Reading a nanobody interface on a four-helix bundle

The target is a four-helix bundle protein, or possibly one domain of it, from a Halobacteriovoraceae bacterium: MSKKFRTLDLSIEQYQAIKKLKLKGEIRSQIERAALSVCLNLQEGNAKLTQKERRRFFNIAYASQCEVQLVLKLENIADLEELANSVGGHCYRLQHRTQGH

The starting binder is a nanobody (VHH): QVQLVESGGGLVQAGDSLRLSCAASGLTLSDGVSGWFRQAPGREREFVASIMGNGGTLYGTDSVKGRFAISRDNAKNTMYLQMNSLKPEDTAVYYCAAFLYRGGKGWQEYWGQGTQVTVSS

Predicted structure:
Amino acid sequence: MSKKFRTLDLSIEQYQAIKKLKLKGEIRSQIERAALSVCLNLQEGNAKLTQKERRRFFNIAYASQCEVQLVLKLENIADLEELANSVGGHCYRLQHRTQGH
Amino acid sequence: QVQLVESGGGLVQAGDSLRLSCAASGLTLSDGVSGWFRQAPGREREFVASIMGNGGTLYGTDSVKGRFAISRDNAKNTMYLQMNSLKPEDTAVYYCAAFLYRGGKGWQEYWGQGTQVTVSS
């Protein structure tokens, strides 16, 4: 059986939903890049063995997620707000959980 | 108590430069995304630029991107907007804003009071 990573699953759902938006120009490119970055950095961080390396990738995922949230606000994409808040809350907690002492 | 305080606005002539500052307290700007918005009379507030916790930037239009530069000094917890080659159409109240997750509260947004920038022909 495969190992579940709920935060990654949610971020993929978010990425796929963002790709279906009818945004244009640089804003579209930026949110799609940011949303993909969330997915890739969550996957990378989850695969690392050290807390330092895990934290580095989870920090990048969190920063990217904040960018996604900003762009969703700028474009008034309210129907993705709940999903984005869930992804963001998970990224925030992952970032803090791996910061350690 | 979160507070964002803009400064550096004023009256200038077309072609001049201004540097806006946004000093933050009660939150750390690098913990999320922060940026500048502007609102001219009779118009909707418009996004100008943002800077991410990791230093990445986003600009609202190509015209702004070529003339304005956003930056942040983490030691001072202060964000800046360098505005070059100003045009009358840049006239607006400029607001700084910060967006971040806070434990127990989720996604939060905070706004300054605004600083007036007026560019005469």

The site is helical. Target C66, L70, V71 and L74 form a hydrophobic stretch, bordered by polar Q30, E67, Q69 and K73, with Y62, G88, G89 and Y92 nearby. The nanobody meets it with all three CDR loops and part of its framework.

All structures and outcomes here are computer predictions, not measurements. Numbering is sequential along each chain, not an antibody scheme. Substitutions are always in the binder, and each mutant is built on and compared with the reference, the best design so far.

What does V33I+S50T do? Binder V33, in CDR1, rests on target C66 and L70, while S50, in CDR2, grazes L70.

Result: Predicted binding is much weaker. I33 touches C66 and E67 instead of L70, and binder F99 loses target K73. Each substitution adds a carbon, possibly crowding the area around L70.

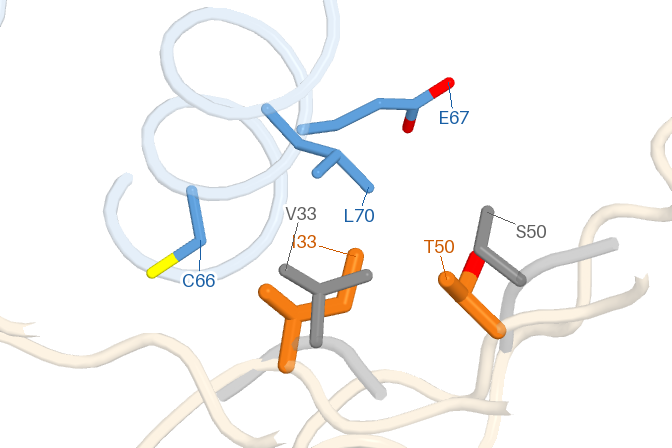
V33I+S50T by target C66, E67 and L70, with old side chains gray, new ones orange and target residues blue. Only one of the repeated predictions is pictured each time, with dashes for its possible hydrogen bonds; the text counts only contacts that most of the models share.

How does F99Y+L100A fare in CDR3? F99 lies against target L70 and K73; L100 just brushes target Y62.

Result: A large predicted loss. The binder has no reliable placement, so the contacts cannot separate the added hydroxyl from the shortened neighbor.

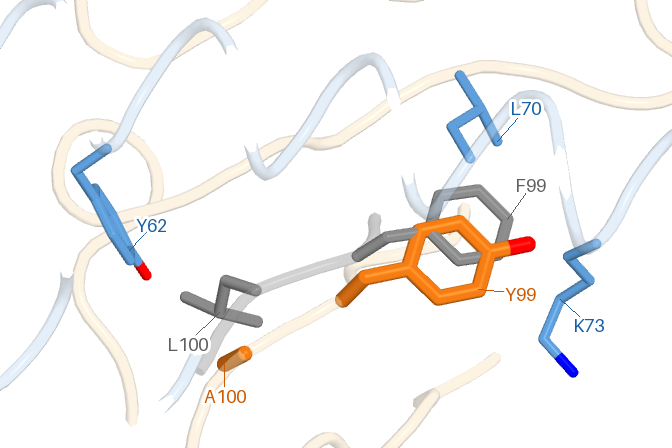
F99Y+L100A with target Y62, L70 and K73.

What about M52N+F99Y? M52, in CDR2, leans on target E67, and F99 on L70 and K73.

Result: The predicted effect is positive, and this mutant becomes the reference. N52 hydrogen-bonds to E67, and Y99 keeps both contacts, although binder Y101 loses a hydrogen bond to the target A84 backbone. An amide plausibly suits a carboxylate better than methionine does, but the gain belongs to the pair.

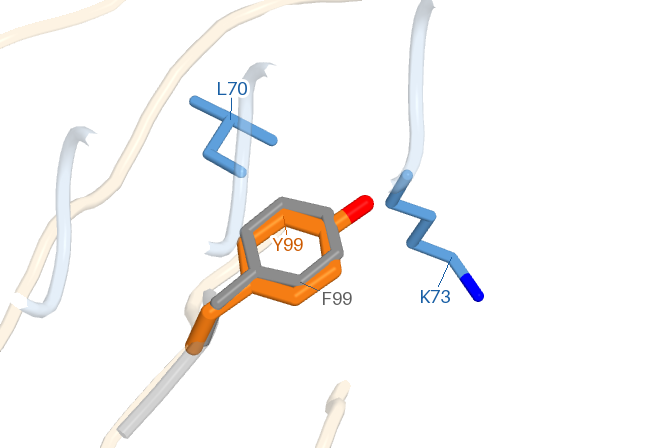
F99Y beside target L70 and K73.

Does N54I+L100F change the picture? N54, in CDR2, lightly touches target N59, I60 and A63, and L100 skims Y62.

Result: The pair is computed to be unfavorable. I54 settles against I60 and A63, while F100 finds no steady partner. The phenyl ring may be bulk that the loop cannot use.

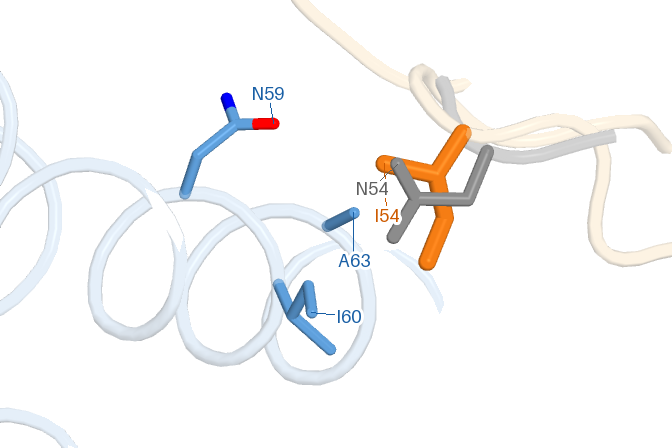
N54I near target N59, I60 and A63.

What follows from Y99L+W107N? These CDR3 rings cover neighboring patches: Y99 on target L70 and K73, W107 on C66 and Q69.

Result: Predicted binding falls sharply, and the binder's position becomes uncertain. Losing both rings probably removes too much packing surface.

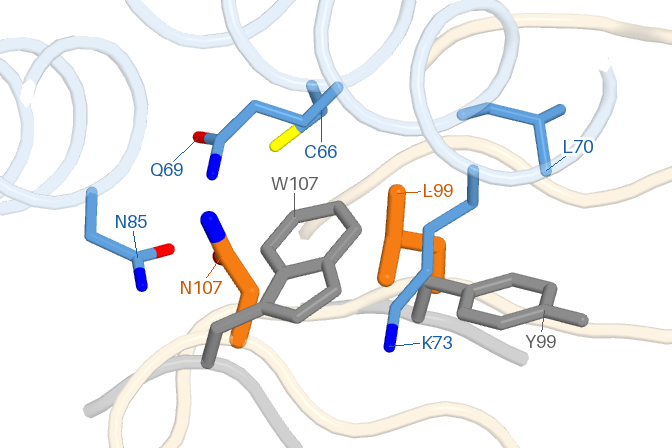
Y99L+W107N with target C66, Q69, L70, K73 and N85.

How does the site take V33F+N54Y? V33 sits on target C66 and L70, and N54 is barely in reach of N59, I60 and A63.

Result: The predicted effect is strongly negative, with no dependable binding arrangement. Either new ring may be too large for its space.

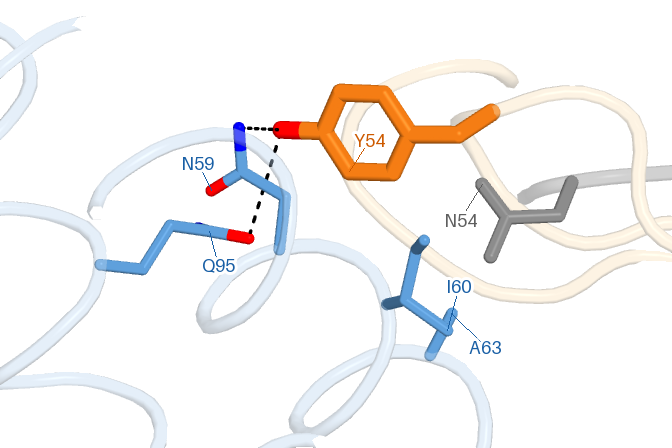
N54Y with target N59, I60, A63 and Q95.

What does Y99I do alone? The tyrosine contacts target L70 and K73.

Result: It is predicted to diminish binding. I99 reaches the same two residues, and binder F47, N52 and L58 even gain contacts. A flat ring likely covers this patch better than a branched chain does.

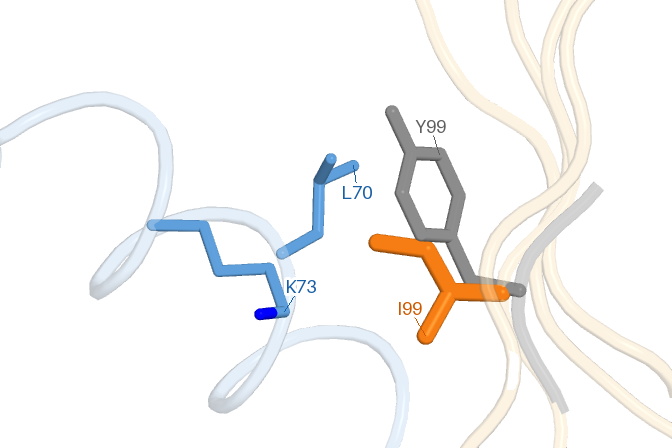
Y99I against target L70 and K73.

And V33L+W107L? Both original residues touch target C66, with V33 also on L70 and W107 on Q69.

Result: Predicted binding is far weaker, and no trustworthy complex emerges. Both positions stay hydrophobic, which suggests that shape and size matter too.

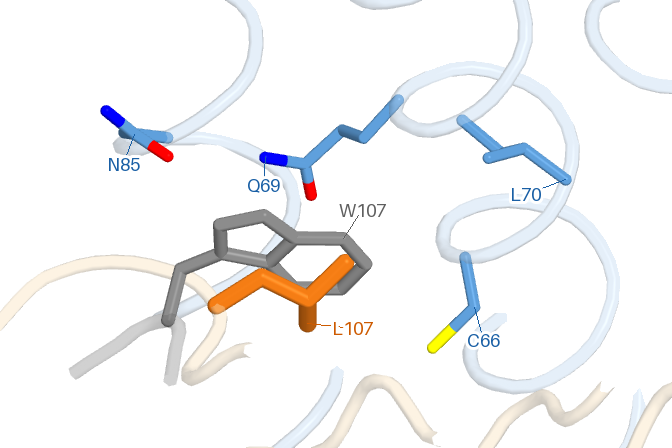
W107L with target C66, Q69, L70 and N85.

What happens with Y101D+G103A in CDR3? Y101 nestles among target Y62, G88, G89 and Y92, hydrogen-bonding to the N85 backbone and, through its own backbone, to Y62. The G103 backbone bonds to target Y92.

Result: The pair is computed to be highly unfavorable, leaving the binder's placement unresolved. A short, charged aspartate is probably a poor match for this largely nonpolar niche.

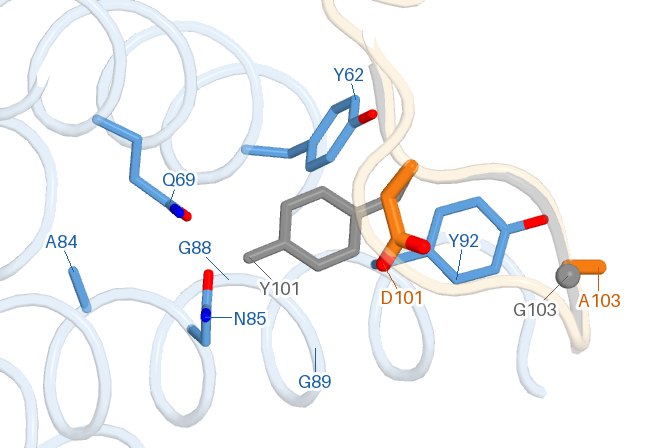
Y101D+G103A laid onto the reference's pose, with target Y62, Q69, A84, N85, G88, G89 and Y92.

How does Y101R+W107L compare? Y101 occupies that same niche, and W107 spans target C66 and Q69.

Result: A large predicted loss. R101 keeps contact with Y62, G88 and Y92 and bonds to N85, but the backbone bond to Y62 goes, and L107 reaches only Q69. Burying a charge and uncovering C66 could both contribute.

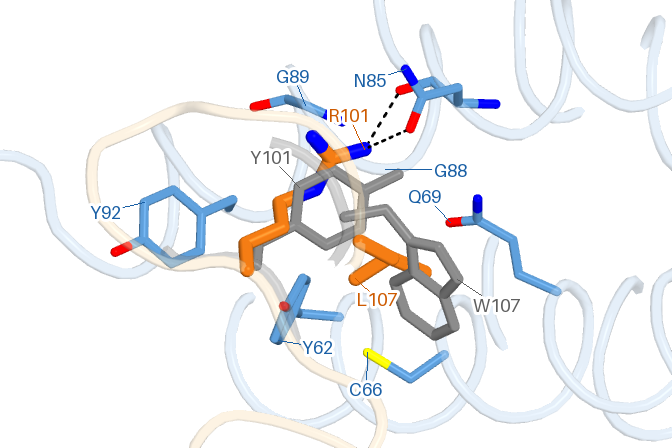
Y101R+W107L among target Y62, C66, Q69, N85, G88, G89 and Y92.

What is the effect of L58R? This CDR2 leucine rests against target Q30.

Result: Predicted binding is much weaker. R58 adds a hydrogen bond to Q30 and binder N52 packs against E67, but binder Y99 loses target L70. The long, charged side chain may shift the binder enough to disturb packing elsewhere.

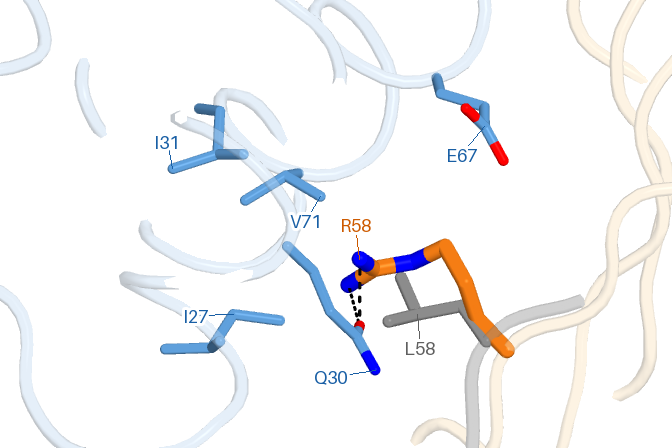
L58R with target I27, Q30, I31, E67 and V71.

What does L58M+Y101M bring? L58 touches target Q30, while Y101 lies among Y62, G88, G89 and Y92.

Result: The pair is predicted to boost binding and is carried forward in the new reference. M58 extends across Q30, E67 and V71. M101 gives up G89 and the bond to N85 but retains Y62, G88, Y92 and the backbone bond to Y62. Binder N52 also packs against E67, and N54 bonds to target N59. Flexible, uncharged chains may mold well to both sites, though their separate shares are unknown.

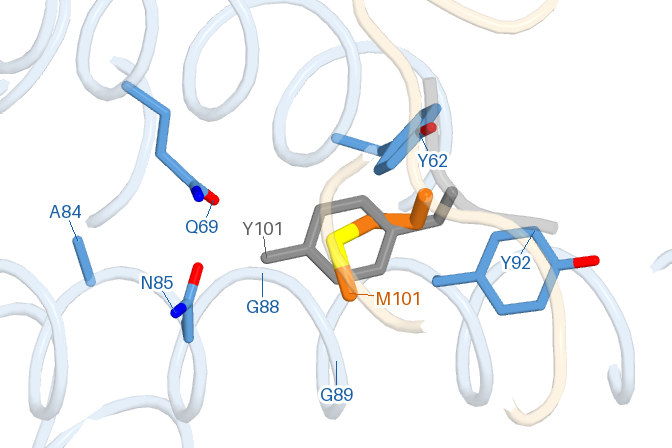
Y101M with target Y62, Q69, A84, N85, G88, G89 and Y92.

How does Y59W+L100I perform? Y59, in CDR2, bonds to target Q30 through its backbone, and L100 grazes Y62.

Result: Predicted binding is essentially unchanged, so the reference stays. W59 keeps the bond, as expected for a backbone interaction. I100 makes no lasting contact, and binder M58 picks up target L70.

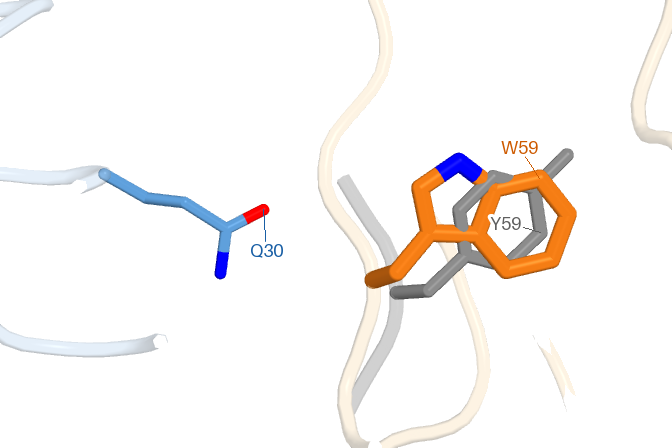
Y59W beside target Q30.

What about Y99F, which restores the starting residue? In the current reference, Y99 packs only against target L70.

Result: Predicted binding is stronger, and this becomes the reference. F99 covers both L70 and K73. The ring seems to sit better without a hydroxyl, hinting that the earlier M52N+F99Y gain did not depend on tyrosine.

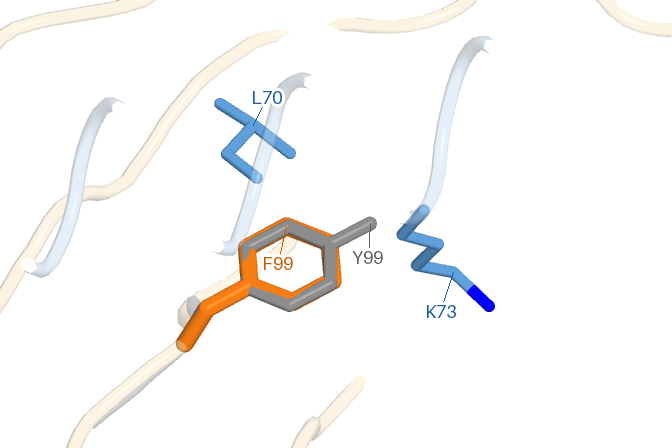
Y99F against target L70 and K73.

What does L100Y do? The leucine makes only slight contact with target Y62.

Result: The predicted effect is negative. Y100 touches Y62 just as faintly, so the contacts offer no explanation.

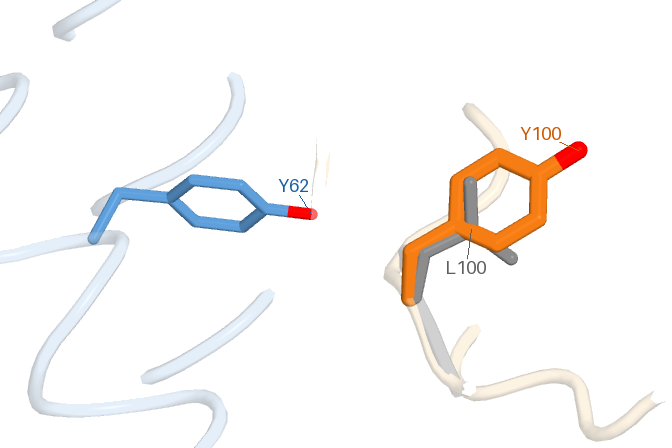
L100Y near target Y62.

How does G103A behave alone? The glycine backbone hydrogen-bonds to target Y92.

Result: It is computed to be about neutral and is not kept. A103 trades the bond for packing against Y92. This points toward aspartate as the problem in Y101D+G103A, although the background differs.

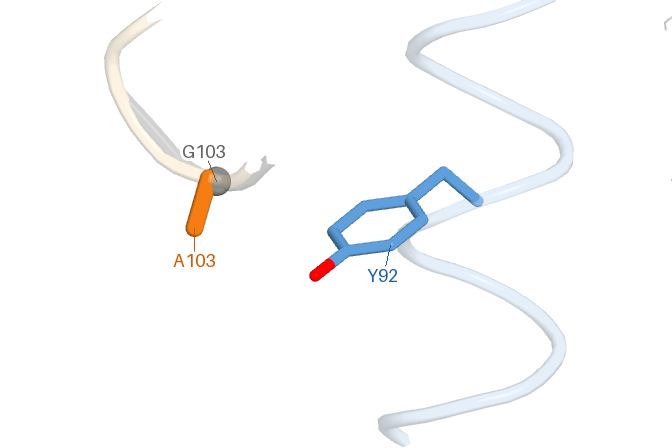
G103A beside target Y92.

The best design overall is the starting nanobody with M52N+L58M+Y101M. Its interface is modelled with confidence, and its predicted binding is much stronger than at the start.

Its sequence is: QVQLVESGGGLVQAGDSLRLSCAASGLTLSDGVSGWFRQAPGREREFVASINGNGGTMYGTDSVKGRFAISRDNAKNTMYLQMNSLKPEDTAVYYCAAFLMRGGKGWQEYWGQGTQVTVSS

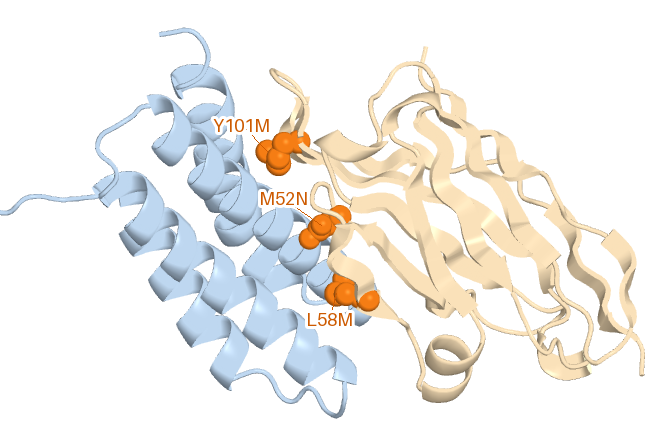
The final complex, with target pale blue, binder pale orange and side chains that differ from the start as orange spheres.

On this target, the predictions favor close hydrophobic packing along the helix bearing C66 and L70. They favor phenylalanine at binder 99, over target L70 and K73, and keeping compact V33 and broad W107 on target C66, though those two were changed only in pairs. Flexible methionines suit binder 58, reaching target Q30, E67 and V71, and binder 101, among target Y62, G88 and Y92. At binder 52, the best design offers target E67 a hydrogen-bonding amide.

Other contacts persist but are untested: binder F37 and F47 on target L74, the binder D31 backbone bond to target Y62, and salt bridges from binder K65 and E109 to target E26 and K73.

The predictions argue against arginine at binder 58, isoleucine at 99 and tyrosine at 100. With less certainty, they also disfavor charge at 101, extra bulk at 33 or 54, and smaller residues at 107. An added hydrogen bond or contact does not by itself mean better predicted binding.